Designing an antibody against an ArsR family regulator

Our target is an ArsR family transcriptional regulator from Actinomycetes, possibly just one domain of it. The site spans several helices and neighboring strands and loops, with acidic side chains and arginines close together.

Here is the target: MREISHPAVGDLRIVNVFHALSDPARLGIVARLLTEGEIACADFDLPFAKATRAHHFRVLRESGLIRVRWEGKHQYAAVREPDLEARFPGLADVIRQHQAEQT

We start from this antibody Fv: VH: EVQLVESGGGLVQPGGSLRLSCAASGFTSLEDPTHWVRQAPGKGLEWVGLIILIRGRAIYDPKFQDRATISADNSKNTAYLQMNSLRAEDTAVYYCARQHYHSLEYWGQGTLVTVSS VL: DIQMTQSPSSLSASVGDRVTITCRASRDIYGYLNWYQQKPGKAPKVLIYYANKLQEGVPSRFSGSGSGTDYTLTISSLQPEDFATYYCLQRSINPHTFGQGTKVEIK

This is the structural model for those sequences.
């Protein structure tokens, strides 16, 4: 079973979070996860090559915005909402408020 | 003033269908998910599913997915729950609830569905 | 599905008592736990979100704690209006799942 590394809550940095969110694809991934909850990574209909998709999920995970876990053969992603609220109060709410602008 | 009002409950025979409505007023965002939660008499709460009204995307508890459809009419700020092939164990009060950020903050009064021959 | 097991299923306490209700998840839910209060004939009311954050307007005698699979709701000094059934809800993994409930009765 492959183990997936995630930064500790105390190691989250706002600069890394903003960097991760500065890409429309990554912002869209986070916004969808906030409204739908946990989703299989394969269920994102992203117009990218496999390596580029993996890069986006890795940037999100390394920033601390998302958690990824294995379930059988599939990876599932979720926003680390409680951790983000502890370190950056209100951040997830701002993302939620601007979801309509993505459509 | 924020309100959620369920309707469409009543007596239904086994094998029948129901269509419940959840009409919302006073909400400023259509991005917040609307959830369906039911409670059988004397029992606990059971999550059925949710929909994001503006996007039309629904998510279900798998145990209902084959016979439940959650849909929306955004012009009426209304969500719907259609359930088919009803059984006695589907007898419950059905609530709709609007999620506000992190919790189910707004709830309707509930509508009773009784499945009995 | 994540199973949520509440303990105890019911309890009786006196006004002023400290009451503790626990909720155990069948796997890690990463703090995605809400607590709801439901009085007879009424819709549920949220008390706590993100395991330990107090919802606006909820009295400070209510508090939440826990992480991983084990979570606790505490009422520091039980009041007569706290007679109700309490539910935990996890929303970490779809489908969202409620605990079976804990009925709190005033002696």
């Amino acid at each position: 079973m492959r183990e997936i590394s995630h930064p500790a809550v105390g190691d989250l940095r706002i600069v890394n979070v903003f960097h991760a969110l500065s890409d429309p694809a990554r912002l869209g991934i986070v916004a969808r996860l906030l409204t739908e909850g946990e989703i299989a990574c394969a269920d994102f209909d992203l117009p990218f090559a496999k390596a580029t998709r993996a890069h986006h999920f890795r940037v999100l995970r390394e920033s601390g915005l998302i958690r990824v876990r294995w379930e059988g053969k599939h990876q599932y992603a979720a926003v680390r909402e409680p951790d983000l609220e502890a370190r950056f109060p209100g951040l997830a709410d701002v993302i939620r408020q601007h979801q309509a602008e993505q459509t | 003033e924020v309100q959620l009002v369920e309707s469409g409950g009543g007596l239904v025979q086994p094998g029948g269908s129901l269509r419940l409505s959840c009409a919302a007023s006073g909400f400023t965002s259509l991005e917040d998910p609307t959830h369906w939660v039911r409670q059988a008499p004397g029992k606990g709460l059971e999550w059925v599913g949710l929909i994001i009204l503006i996007r039309g995307r629904a998510i279900y508890d798998p145990k209902f997915q084959d016979r439940a459809t959650i849909s929306a009419d955004n012009s009426k700020n209304t969500a719907y729950l259609q359930m088919n092939s009803l059984r006695a164990e589907d007898t419950a009060v059905y609530y709709c609830a609007r999620q506000h950020y992190h919790s189910l903050e707004y709830w309707g009064q509930g509508t009773l569905v009784t499945v009995s021959s | 599905d994540i199973q949520m097991t509440q303990s105890p299923s019911s309890l009786s306490a006196s006004v002023g008592d400290r009451v503790t209700i626990t909720c155990r998840a069948s796997r890690d839910i990463y703090g995605y736990l809400n607590w709801y209060q439901q009085k007879p004939g009424k819709a549920p009311k949220v008390l706590i979100y993100y395991a330990n954050k107090l919802q606006e307007g909820v009295p400070s005698r209510f508090s939440g704690s826990g992480s991983g699979t084990d979570y606790t709701l505490t009422i520091s000094s039980l009041q007569p209006e706290d007679f109700a059934t309490y539910y935990c809800l996890q929303r970490s993994i779809n489908p969202h799942t409620f605990g079976q409930g804990t009925k709190v009765e005033i002696k």

All structures and effects on binding are computed estimates, untested by experiment. Numbering runs sequentially along each chain rather than following an antibody scheme. Binder residues are labeled heavy or light, and the others belong to the target. Each round is compared with the reference, the best design so far.

We begin with light Tyr30Asp and Tyr32Phe, and predicted engagement of the target wanes sharply. In CDR-L1, light Tyr30 lies against Arg67, while light Tyr32 rests on Glu81 and Pro82 and hydrogen bonds to the backbone of Val79 and Glu81. The variant gives up one ring and the other's hydroxyl, and cannot be placed reliably. Either loss could matter.

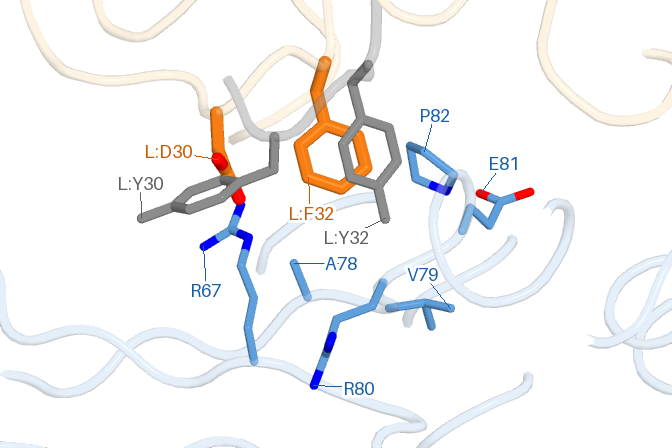
Light Tyr30Asp and Tyr32Phe near Arg67, Val79, Glu81 and Pro82, with old side chains gray, new ones orange and target residues blue. Dashes in these pictures mark polar contacts in a single prediction; the text goes by what most predictions agree on, which may be fewer bonds.

After light Lys53Arg and Asn94Phe, the modeled interface is plausibly far less stable. Light Lys53 only grazes Glu85, and arginine keeps its charge. Light Asn94 hydrogen bonds to the backbone of Glu38, which a phenylalanine side chain cannot do. That is a possible cause, though no dependable complex emerges to inspect.

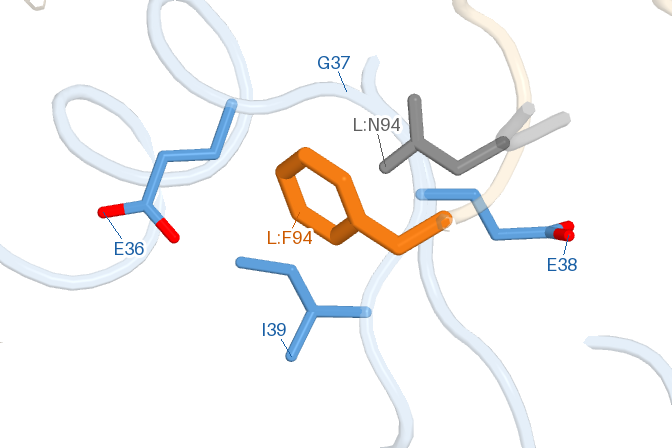
Light Asn94Phe near Glu36, Gly37, Glu38 and Ile39.

For light Tyr32Trp with Ser92Lys, predicted binding is much lower. Tryptophan enlarges the ring on Glu81 and Pro82, and lysine lengthens a residue that just brushes Glu38. Crowding could outweigh any charge attraction, but the variant's position is too uncertain to tell.

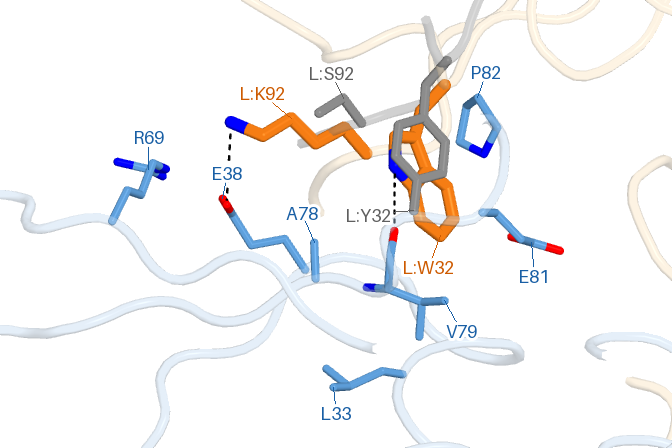
Light Tyr32Trp and Ser92Lys near Glu38, Val79, Glu81 and Pro82.

Light Arg91Asn with Ile93Glu makes for a far worse predicted binder. In CDR-L3, light Arg91 forms a salt bridge with Glu81, and light Ile93 leans on Arg69. We remove the bridging charge and trade a hydrophobic side chain for an acid, perhaps unwelcome on a face with acids of its own. Again there is no trustworthy placement.

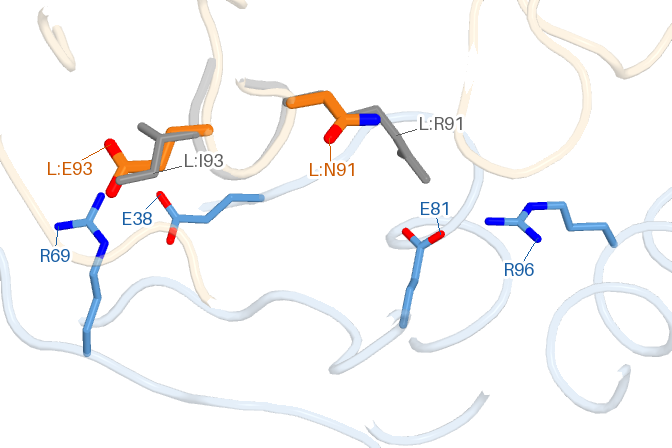
Light Arg91Asn and Ile93Glu, laid onto the earlier pose, near Glu38, Arg69, Glu81 and Arg96.

Versus the reference, heavy Tyr101Gln with light Tyr30Gln is expected to be much the weaker binder. Heavy Tyr101, in CDR-H3, lies across Asp93 and Arg96 and hydrogen bonds to Gln97, while light Tyr30 covers Arg67. Glutamine can hydrogen bond but offers less surface than a ring, which may be why no convincing complex forms.

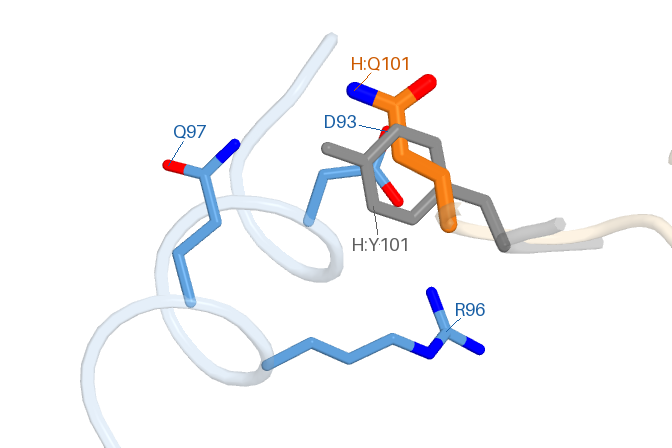
Heavy Tyr101Gln near Asp93, Arg96 and Gln97.

Heavy His102Arg with light Lys53Arg is predicted to benefit binding. Heavy His102 has no lasting contact, whereas the longer, positive arginine makes a salt bridge to Asp93, despite nearby Arg96. Light Arg53 now settles against Glu85. Both put positive charge by an acid, so they share the credit, and both enter the reference. Light Lys53Arg is evidently tolerable, which casts suspicion on its earlier partner, light Asn94Phe.

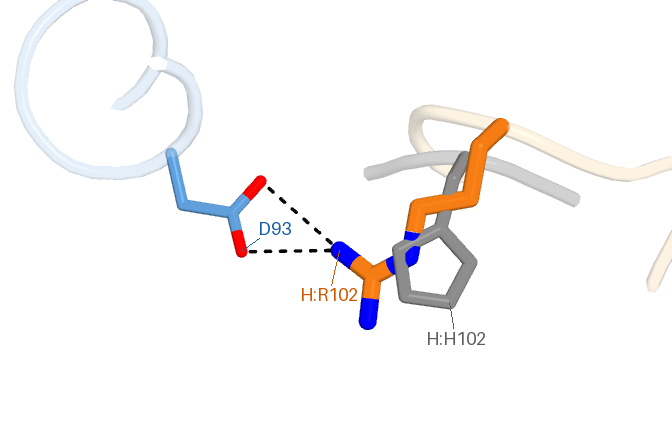
Heavy His102Arg beside Asp93.

With heavy Arg57His and light Gly31Arg, computed engagement falls steeply. Heavy Arg57, in CDR-H2, forms a salt bridge with Glu36 while sitting near the like-charged Arg32. Light Gly31 skims Pro82, where a large side chain might not fit. The variant has no reliable pose, so the cause stays open.

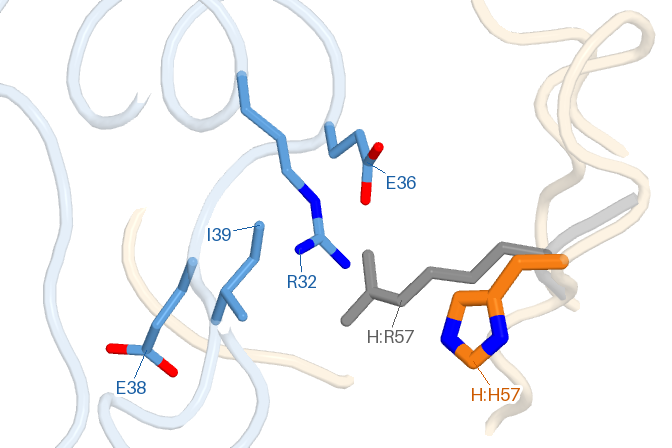
Heavy Arg57His, laid onto the earlier pose, near Arg32, Glu36, Glu38 and Ile39.

After heavy Glu31Leu and Tyr101Lys, the modeled interface is about as stable as before. In CDR-H1, heavy Glu31 contacts Thr103, and leucine extends this to Thr35 and Gln99. Heavy Lys101 still lies on Asp93 and Arg96 but lacks the hydrogen bond to Gln97. A gain and a loss may cancel, and we keep the reference.

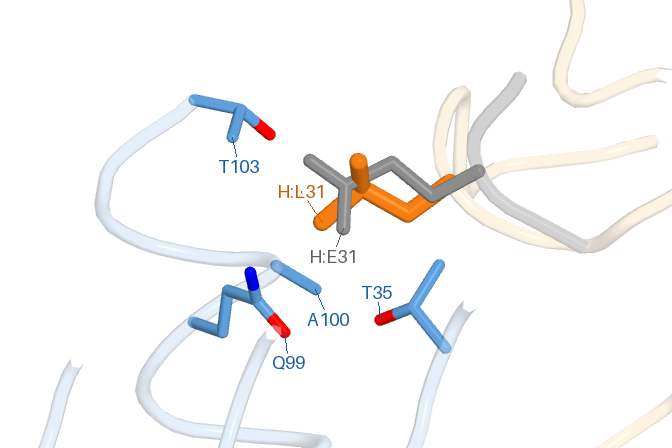
Heavy Glu31Leu near Thr35, Gln99, Ala100 and Thr103.

For heavy Glu31Leu with light Tyr32Phe, predicted binding is higher. The leucine nestles against Thr35, Gln99, Ala100 and Thr103, an uncharged patch that plausibly suits it better than glutamate. Light Phe32 gives up the backbone hydrogen bonds but stays on Glu81 and Pro82. Its hydroxyl is dispensable here, suggesting that light Tyr30Asp was the trouble in round one. We carry both replacements forward.

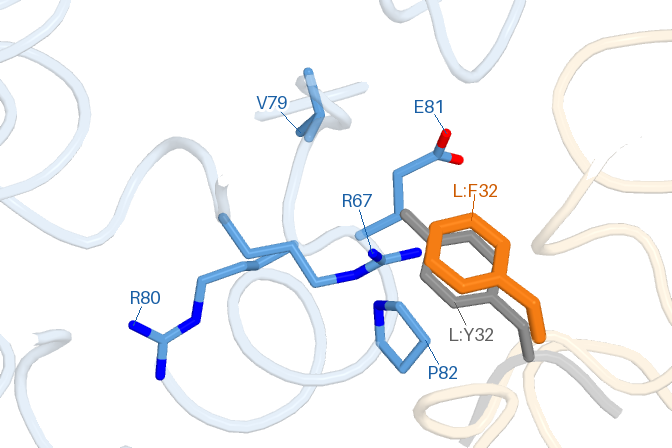
Light Tyr32Phe near Val79, Glu81 and Pro82.

Heavy Tyr101Leu with light Ser92Asn makes for a worse binder in the prediction. The leucine keeps contact with Asp93 and hydrogen bonds to Arg96 through its backbone, but no longer lies along that arginine. Light Asn92 remains marginal, grazing Glu38, and light Arg91 is now near Arg96. Lost packing and added repulsion may both contribute.

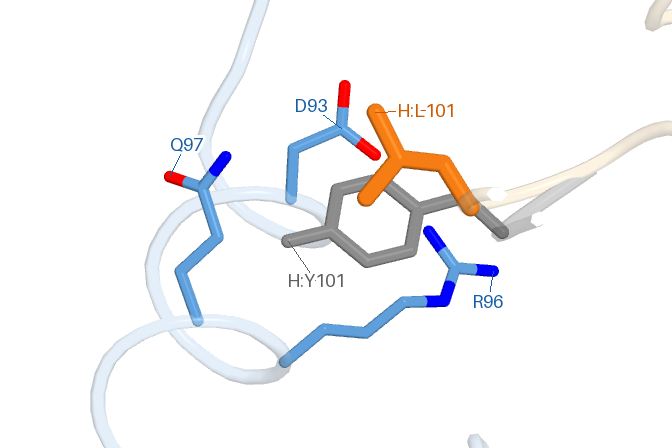
Heavy Tyr101Leu near Asp93, Arg96 and Gln97.

Versus the reference, heavy Asp32Asn with light His96Trp is probably the stronger binder, by prediction. Neither position holds a steady target contact before or after, and the newly close pair, light Arg91 and Arg96, should repel. The contacts do not explain the gain, though an effect on loop shape or overall charge is conceivable. Both replacements join the reference.

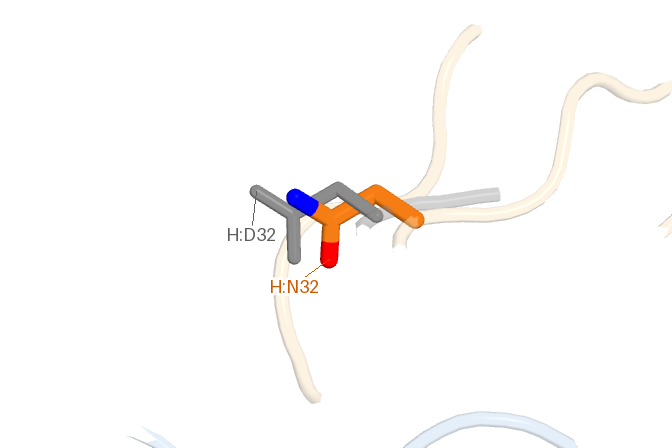
Heavy Asp32Asn, with no target residue close enough to be drawn.

For predicted binding, heavy Ile52Thr with Arg57Thr is inconsequential. Heavy Thr52 rests on Glu36 as isoleucine did. In this reference heavy Arg57 no longer bridges to Glu36 and merely sits near Arg32, so threonine, which loses touch with the target, probably sacrifices little. The reference stands.

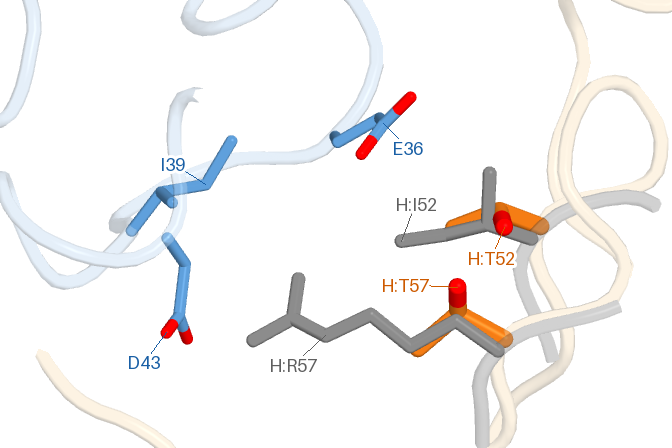
Heavy Ile52Thr and Arg57Thr near Glu36, Ile39 and Asp43.

With heavy Arg55Gln and Tyr101Glu, predicted engagement drops sharply. Heavy Arg55 lies against Arg32 and supplies the salt bridge to Glu36, which glutamine hardly reaches, although heavy Arg57 resumes bridging. Heavy Glu101 still contacts Asp93 and Arg96, but sets acid beside acid, and light Tyr50 loses its hydrogen bond to Arg96. Either replacement could be costly.

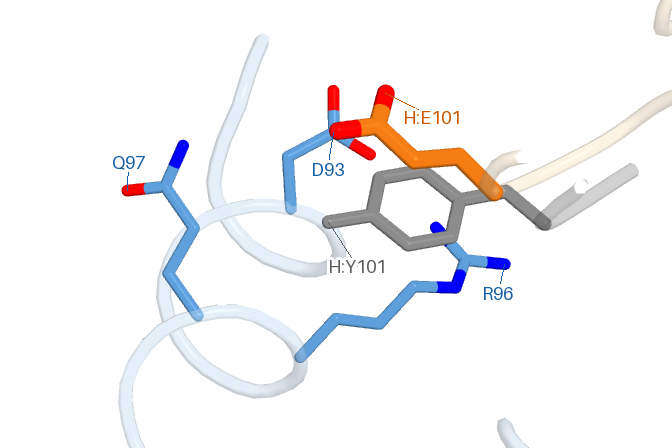
Heavy Tyr101Glu near Asp93, Arg96 and Gln97.

After light Tyr30Val and Tyr50Asp, the computed interface is far less stable. Light Tyr50, in CDR-L2, covers Glu81, Pro82 and Glu85 and hydrogen bonds to Glu81 and Arg96. A short acid would likely be repelled by those glutamates. The antibody adopts a different pose, with light Asp50 brushing Ala8 and light Val30 meeting His6 and Arg69 as well as Arg67. Notice that new contacts need not mean a better design.

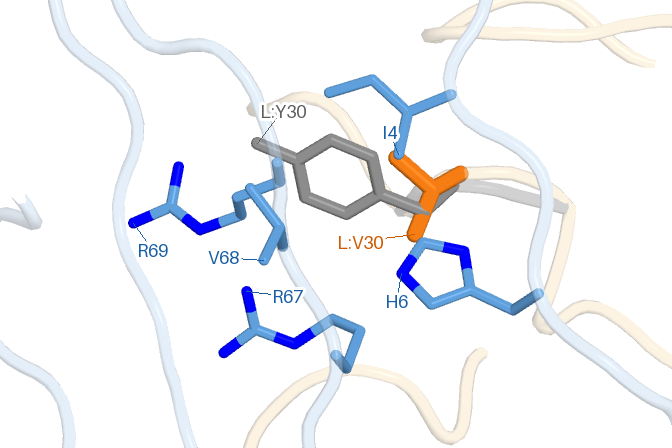
Light Tyr30Val, with the old binder laid onto the new pose, near His6, Arg67 and Arg69.

For heavy Arg102Ser with light Gly31Ala, expected binding is lower. Serine abandons the salt bridge to Asp93 and only skims Glu81. Light Ala31 gains contact with Pro82, and heavy Arg57 bridges to Glu36, but these apparently do not compensate. That fits a useful role for heavy Arg102, without isolating it.

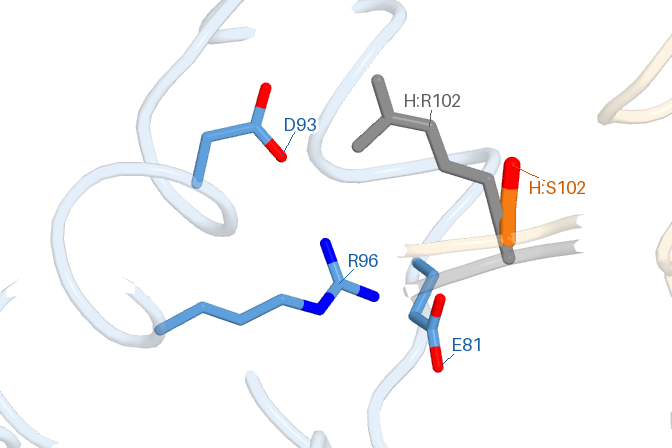
Heavy Arg102Ser near Glu81, Asp93 and Arg96.

Heavy Tyr101Arg with light Ile93Phe makes for a much worse modeled binder. The arginine keeps contact with Asp93 and Arg96 and adds a salt bridge to Asp93, and the phenylalanine still leans on Arg69. Elsewhere, light Tyr50 loses its bond to Arg96 and heavy Arg55 slips off Arg32. The new bulk may disturb the fit, but the contacts do not clearly explain so large a drop.

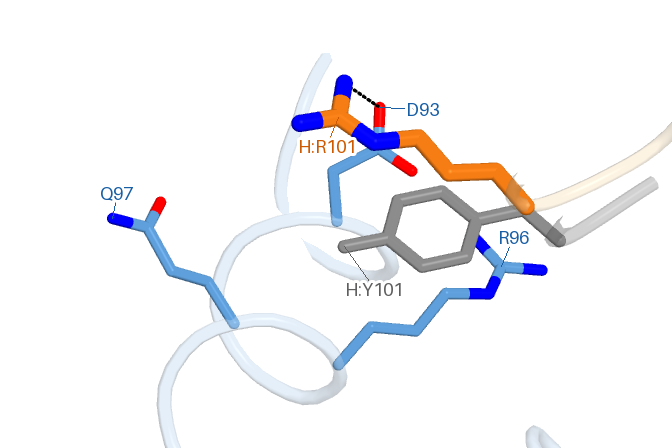
Heavy Tyr101Arg near Asp93, Arg96 and Gln97.

Versus the reference, heavy Pro33Asn with Tyr101Lys is predicted to be an equally good binder. Heavy Pro33 just brushes Thr35, while asparagine hydrogen bonds to its backbone. Heavy Lys101 lies along Asp93 and Arg96 and forms a salt bridge with Asp93. These bonds may only repay the cost of losing a ring and a rigid proline, and we keep the reference.

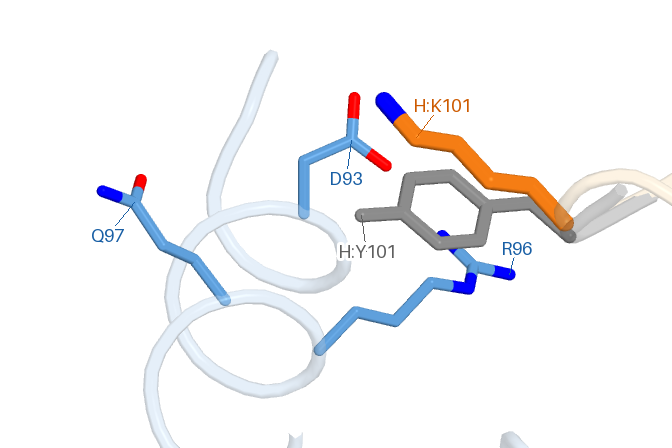
Heavy Tyr101Lys near Asp93, Arg96 and Gln97.

For predicted binding, heavy Arg55Trp with Arg57Asn is very harmful. Both arginines sit near Arg32, and heavy Arg55 bridges to Glu36. The variant leaves neither position able to pair with that acid and cannot be placed with confidence. Since threonine was tolerated at heavy position 57, losing heavy Arg55 is the likelier cause.

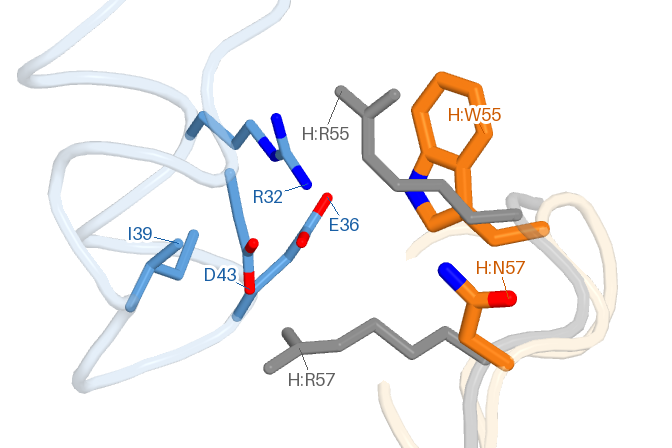
Heavy Arg55Trp and Arg57Asn, laid onto the earlier pose, near Arg32, Glu36, Ile39 and Asp43.

The best design is the reference from round eleven, carrying heavy Glu31Leu, Asp32Asn and His102Arg and light Tyr32Phe, Lys53Arg and His96Trp. It is predicted to bind far better than the start, with a confidently modeled interface.

Here is its sequence: VH: EVQLVESGGGLVQPGGSLRLSCAASGFTSLLNPTHWVRQAPGKGLEWVGLIILIRGRAIYDPKFQDRATISADNSKNTAYLQMNSLRAEDTAVYYCARQHYRSLEYWGQGTLVTVSS VL: DIQMTQSPSSLSASVGDRVTITCRASRDIYGFLNWYQQKPGKAPKVLIYYANRLQEGVPSRFSGSGSGTDYTLTISSLQPEDFATYYCLQRSINPWTFGQGTKVEIK

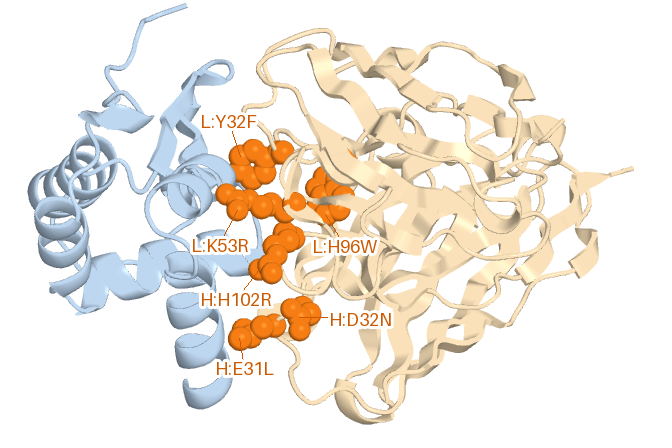
The whole final complex, with the target pale blue, the binder pale orange and side chains that differ from the start as orange spheres.

So what does this target want? Bearing in mind that every replacement came with a partner, the predictions favor arginines that reach its acids: heavy 55 for Glu36, heavy 102 for Asp93 and light 91 for Glu81, even with target arginines nearby. They favor tyrosine at light 30 on Arg67, tyrosine at light 50 and phenylalanine at light 32 over Glu81 and Pro82, and tyrosine at heavy 101 across Asp93 and Arg96, where lysine also seems tolerable. Leucine suits heavy 31 by Thr35 and Ala100, and isoleucine serves at light 93 against Arg69.

The predictions argue against acids at light 30, light 50 or heavy 101, against giving up those bridging arginines, and against extra bulk at light 92 to 94 or tryptophan at light 32. They also remind us that an added salt bridge guarantees nothing, and that residues away from the target can matter.